The starting design is a 120-residue nanobody directed at rat beta-microseminoprotein. Its CDR1 and CDR2 lie against a group of the target's strands and the adjoining loops, while framework and CDR3 residues meet the target's C-terminal tail. Every structure and outcome here comes from computation, and no affinity has been measured.

Target sequence: MKARLGSLLVLATLVTASNAACSIQRLKRLPNEKSDECTDVDGGKHVLNTYWQKNCEWCFCEKTAITCCTKTLIPVSYDKKRCQRQFHSENCTYSVVERTNPGKTCPVNGWTI

Starting binder: QVQLQESGGGLVQPGGSLRLSCAASGLTFVFNTMSWYRQAPGKERELVATTDATGTSTQYADSVKGRFTISRDNAKNTVSLQMNSLKPEDTAVYYCNLYFTFVRERENYWGQGTQVTVSS

Residues are numbered sequentially along each chain, not by an antibody scheme. Mutations are always in the binder, and each variant is built on and compared with the baseline, the best design so far.

The binder is first altered by valine in place of Thr51, a CDR2 residue with no steady target contact. Its predicted grip is loosened. The variant has no reliable pose, and contacts do not explain why; the lost hydroxyl may help shape the loop.

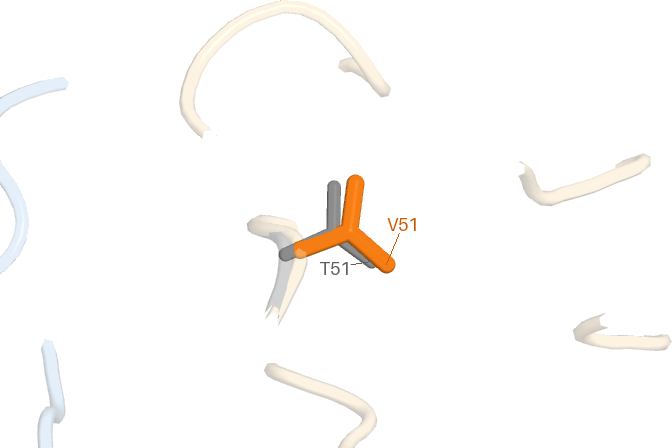
Valine in place of Thr51, with no target residue near enough to draw; close-ups show old side chains gray, new ones orange and target residues blue. These views use one predicted model apiece and draw its polar contacts as dashes; the discussion ignores those that don't recur across predictions.

Next comes glutamine in place of Thr33, which rests on the target's Thr112 from CDR1. The predicted verdict is a loss. No convincing pose emerges, perhaps because glutamine is too long for the space beside the tail.

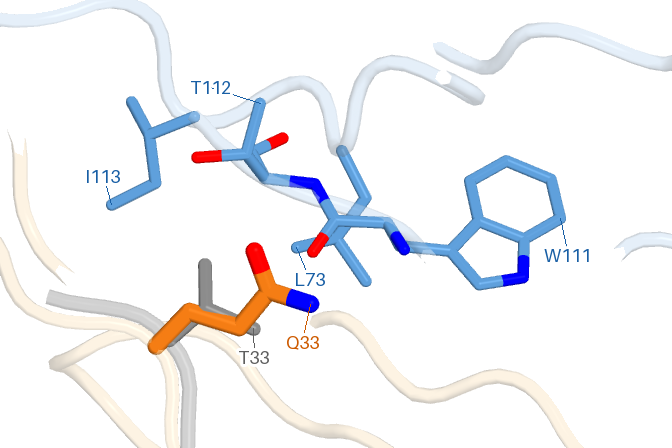
Glutamine in place of Thr33, near the target's Trp111, Thr112 and Ile113.

One variant combines serine in place of Phe31, alanine in place of Thr50 and glutamine in place of Tyr99. From CDR1, Phe31 packs against the target's Tyr51, Trp58, Cys59, Phe60, Thr67 and Cys69; Thr50 in CDR2 meets its Trp111, and Tyr99 in CDR3 its Thr112. The modelled hold is weaker. The pose is uncertain, plausibly because all three side chains shrink, though their effects cannot be separated.

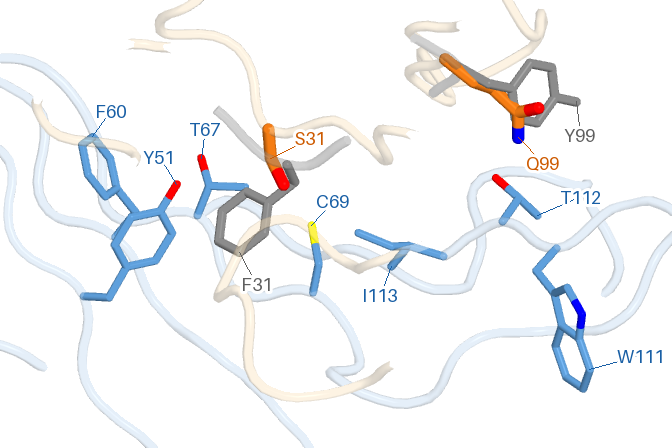
Serine in place of Phe31 and glutamine in place of Tyr99, with the target's Tyr51, Phe60, Trp111 and Thr112.

Introducing leucine alone in place of Phe31, on that largely aromatic patch of the target, decreases predicted affinity. The complex cannot be placed reliably. Leucine is hydrophobic but probably lacks the broad, flat face that suits the patch.

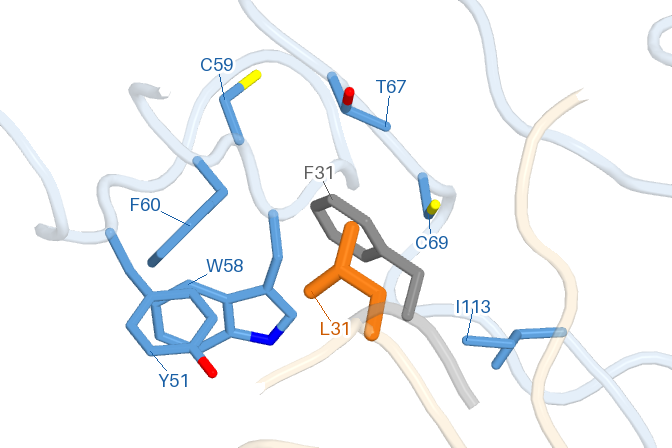
Leucine in place of Phe31, among the target's Tyr51, Trp58 and Phe60.

The binder is then given serine in place of Phe31 as a single mutation at the same patch. Its computed grip loosens. Again no dependable pose results, and a small polar side chain would presumably leave the target's rings uncovered.

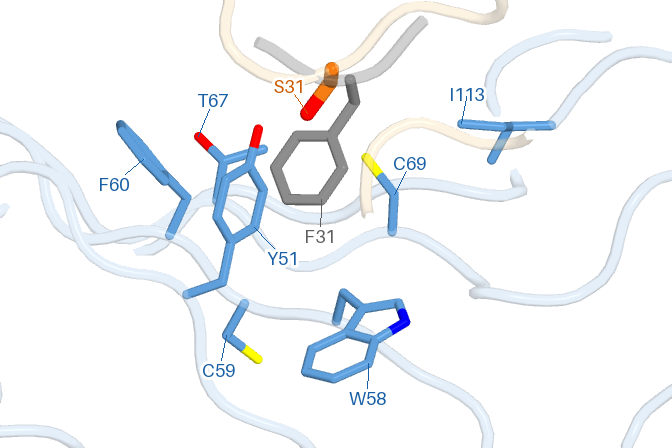
Serine in place of Phe31, facing the target's Tyr51, Trp58, Phe60 and Cys69.

For valine in place of Phe31, whose ring lies among the target's aromatics, the predicted verdict is a loss. The pose stays unresolved. Together with leucine and serine, this suggests that the site needs size or aromatic character, beyond simple hydrophobicity.

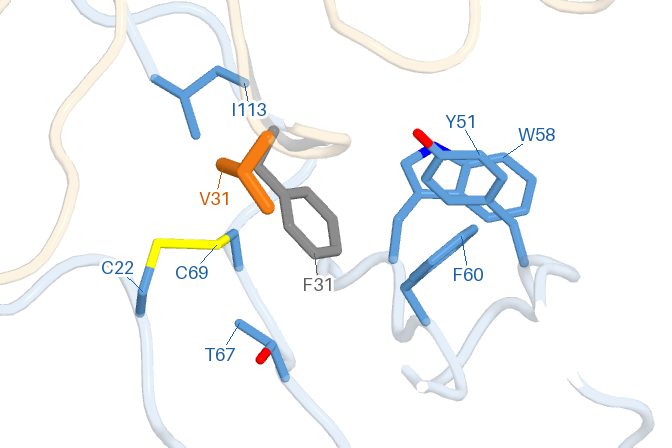
Valine in place of Phe31, beside the target's Tyr51, Trp58, Phe60 and Thr67.

Another CDR1 variant has arginine in place of Phe29, which only grazes the target's Thr67. The predicted hold is stronger, and this becomes the baseline. Arg29 makes no lasting contact, but the binder's Leu47 gains the target's Trp111, and its Phe102 gains the target's Cys22 and Thr67. The benefit looks indirect: a mostly exposed position may suit a charged residue, letting the loops settle differently.

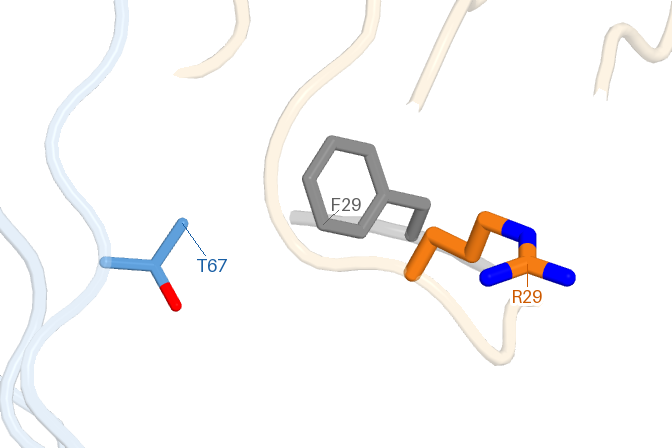
Arginine in place of Phe29, near the target's Thr67.

Introducing methionine in place of Thr50, which lies on the target's Trp111, lowers predicted affinity. Met50 keeps Trp111 and also reaches the target's Leu73. However, the binder's Tyr37 loses its hydrogen bond to the backbone of the target's Asn109, and the binder's Leu47 and Thr56 stop packing on Asn109 and Trp58, respectively. The longer side chain may prop the surfaces apart.

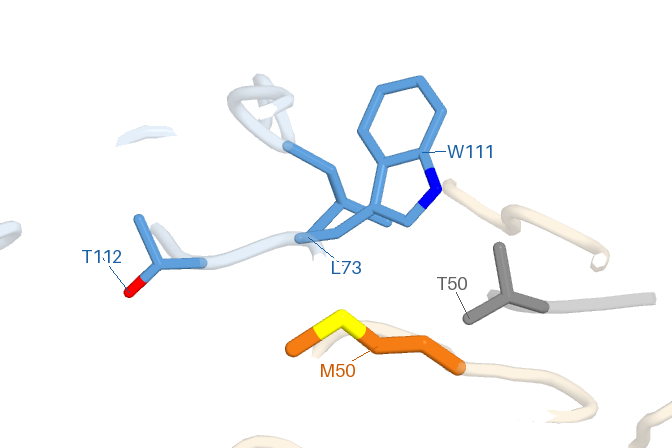
Methionine in place of Thr50, with the target's Leu73, Trp111 and Thr112.

The binder is next altered by leucine in place of Gln59 in CDR2, with histidine in place of Tyr99 and isoleucine in place of Val103 in CDR3. On the target, Gln59 touches Leu73 and Trp111, Tyr99 touches Thr112, and Val103 touches Ala17. The modelled grip is greatly loosened. With no trustworthy pose and three contact residues changed, the cause cannot be assigned.

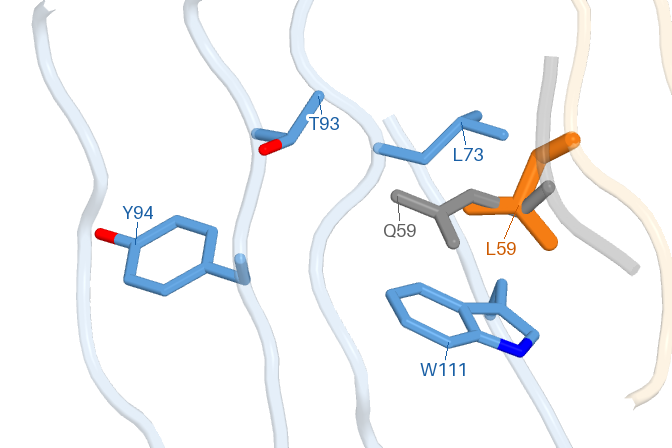
Leucine in place of Gln59, near the target's Leu73, Tyr94 and Trp111.

Arginine in place of Asp52 changes a CDR2 residue that just brushes the target's Trp58 and Lys71. The predicted verdict is a large loss. No clear pose is found; a long, positive side chain could crowd this spot and be repelled by Lys71.

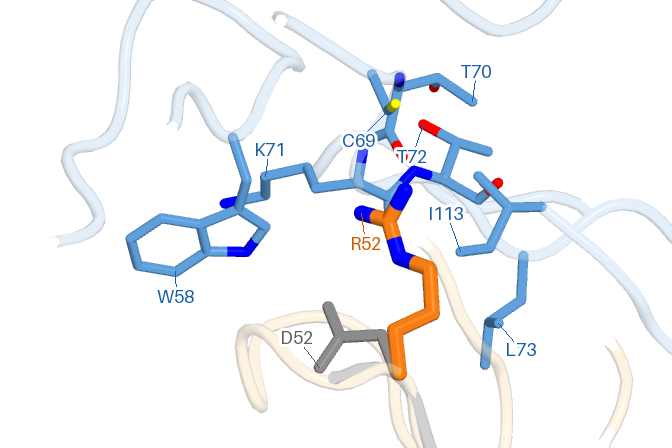
Arginine in place of Asp52, with the target's Trp58, Lys71 and Leu73.

A further CDR2 variant has serine in place of Thr56, which both packs against and hydrogen-bonds to the target's Trp58. The predicted hold is essentially unchanged, so threonine stays. Ser56 keeps the hydrogen bond but not the packing, and the binder's Phe102 leaves the target's Thr67. The methyl group seems dispensable.

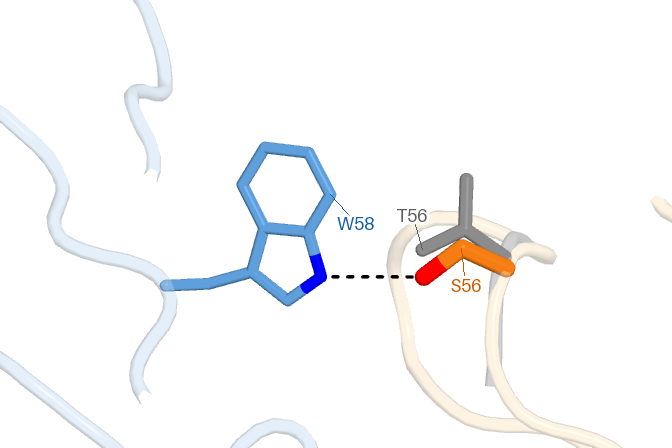
Serine in place of Thr56, beside the target's Trp58.

Introducing serine in place of Thr101, a CDR3 residue in faint contact with the target's Asn19 and Cys22, greatly increases predicted affinity and is carried forward. Ser101 only skims the target's Thr112 and Ile113. The binder's Leu47 gains a backbone hydrogen bond to the target's Asn109, and its Thr50 gains the target's Leu73, while the Leu47 contact with Trp111 and the Phe102 contact with Thr67 lapse. These changes hardly explain so large a gain; removing a branched side chain may let CDR3 sit more comfortably.

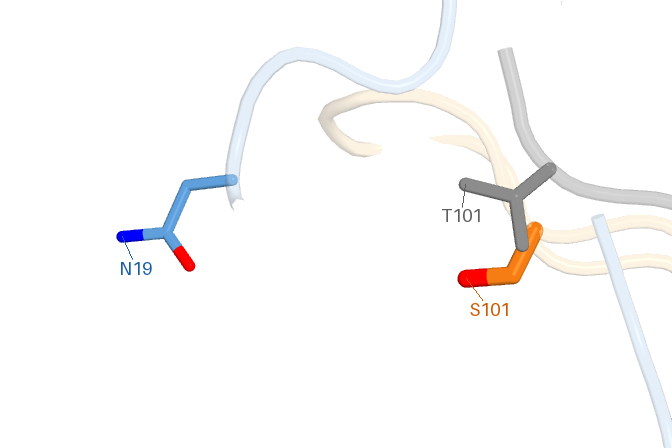
Serine in place of Thr101, near the target's Asn19.

The binder then receives serine in place of Thr33, serine in place of Ala53 and valine in place of Thr54. Thr33 lies on the target's Thr112 and Ile113. In CDR2, Ala53 grazes the target's Tyr51, while Thr54 packs on Tyr51 and Trp58 and hydrogen-bonds to the latter. The predicted grip tightens, and all three mutations join the baseline.

Ser33 and Val54 keep their predecessors' packing, and Ser53 lightly touches the target's Tyr51 and Ile113. The binder's Asp52 now hydrogen-bonds to Trp58, although its Phe31 loses a contact with Ile113 and its Tyr37 loses the bond to Asn109. Valine may suit the two rings while aspartate takes over the polar role, but no single mutation can be credited.

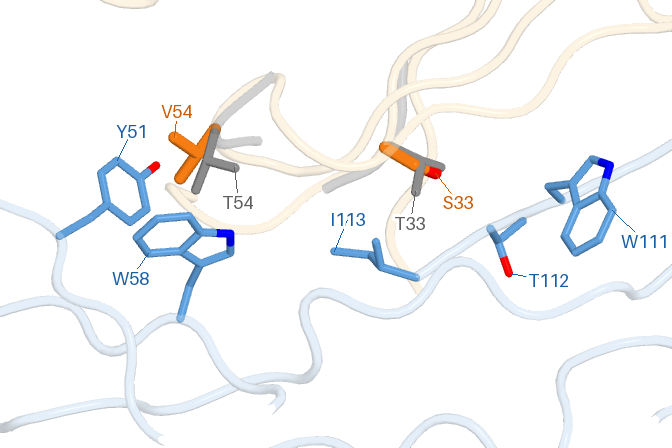
Serine in place of Thr33 and valine in place of Thr54, with the target's Tyr51, Trp58, Thr112 and Ile113.

For aspartate in place of Asn108, a CDR3 residue without a steady target contact, the predicted verdict is a large loss. Asp108 makes no regular contact either, but the pose shifts and the binder's Ser33 leaves the target's Ile113. The added charge may disturb CDR3, though the contacts give no direct explanation.

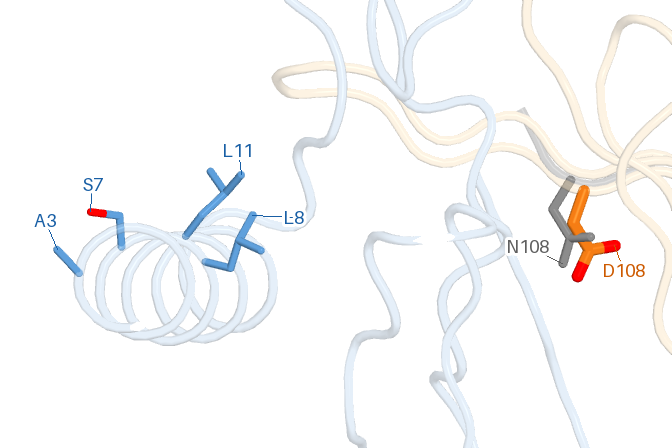
Aspartate in place of Asn108, near the target's Ser7, Leu8 and Leu11.

With phenylalanine in place of Gln59, which spans the target's Leu73 and Trp111, the computed hold is much weaker. Phe59 keeps only Trp111. A rigid ring may fit between the two less well than a slender, flexible, polar side chain.

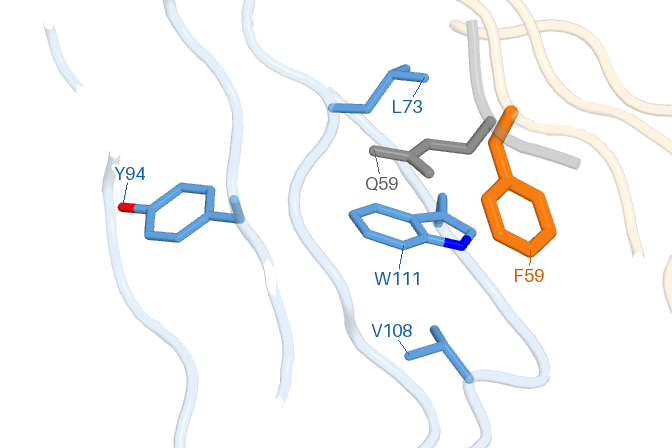
Phenylalanine in place of Gln59, with the target's Leu73, Tyr94, Val108 and Trp111.

Introducing histidine in place of Ser33, which sits against the target's Thr112 and Ile113, sharply decreases predicted affinity. His33 hydrogen-bonds to the backbone of the target's Lys71 and packs on Lys71, Leu73 and Ile113, but the pose moves. The binder's Leu47 trades the target's Asn109 for Trp111, and its Asp52 and Ser53 pack on the target's Trp58 and Tyr51, while its Thr50 and Thr56 lose their packing on Trp111 and Trp58. As with glutamine here, excess bulk is the likely problem.

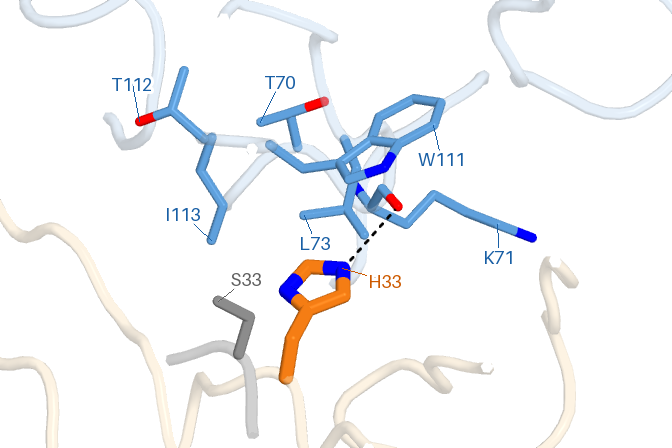
Histidine in place of Ser33, among the target's Lys71, Leu73, Thr112 and Ile113.

The binder is also altered by methionine in place of Phe31, tyrosine in place of Ser35 and alanine in place of Val103. Phe31 covers the target's aromatic patch, while Ser35 in CDR1 and Val103 in CDR3 only brush its Trp111 and Ser18, respectively. The predicted grip is far looser. No credible pose remains. Losing the Phe31 ring fits the earlier results, but the other mutations may contribute.

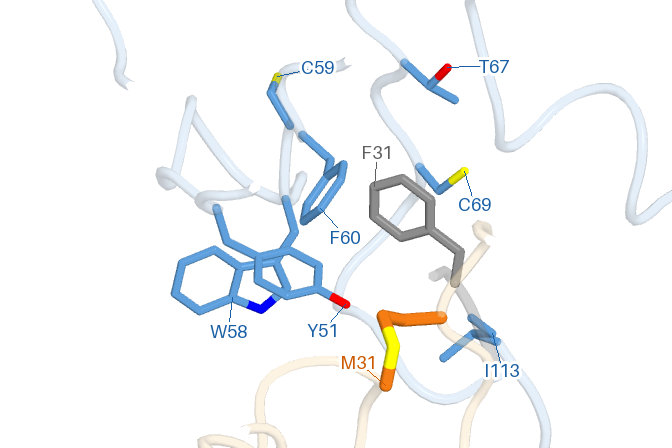
Methionine in place of Phe31, with the target's Tyr51, Trp58 and Phe60.

The best design overall carries Arg29, Ser33, Ser53, Val54 and Ser101. It has a confidently modelled interface and is predicted to bind far better than the start.

Final binder: QVQLQESGGGLVQPGGSLRLSCAASGLTRVFNSMSWYRQAPGKERELVATTDSVGTSTQYADSVKGRFTISRDNAKNTVSLQMNSLKPEDTAVYYCNLYFSFVRERENYWGQGTQVTVSS

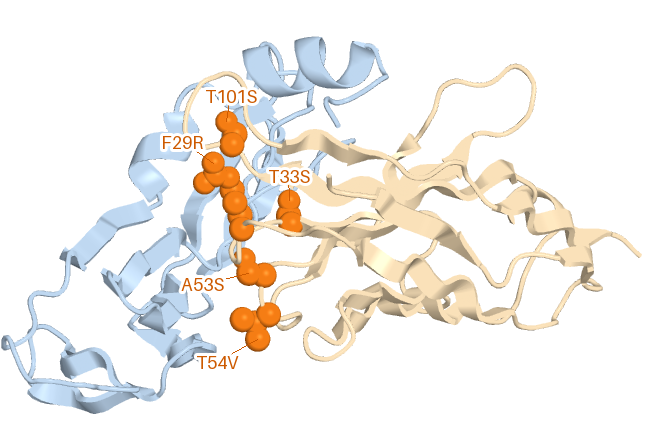
The final complex, with the target pale blue, the binder pale orange and side chains that differ from the start as orange spheres.

The predictions favor a binder that covers the target's Tyr51, Trp58 and Phe60 patch with Phe31. Around that ring, the binder's Val30 makes a backbone hydrogen bond to Tyr51, Val54 packs on Tyr51 and Trp58, and Asp52 hydrogen-bonds to Trp58. Either threonine or serine serves at binder position 56.

Toward the target's Lys71 loop and tail, the predictions favor compact or slender side chains: serine or threonine at binder position 33, and Thr50 and Gln59 against the target's Leu73 and Trp111. The binder's Ser57 bonds to the Lys71 backbone, Leu47 rests on Asn109, and Tyr99 on Thr112. Its Phe100 and Phe102 meet the target's Cys22 and Asn19, though neither is varied. At the binder's margins, Arg29, Thr51, Ser101 and Asn108 are preferred despite little direct contact.

The changes to avoid, on these predictions, are smaller non-aromatic residues at binder position 31, added bulk at 33 or 50, phenylalanine at 59, valine at 51, arginine at 52 and aspartate at 108.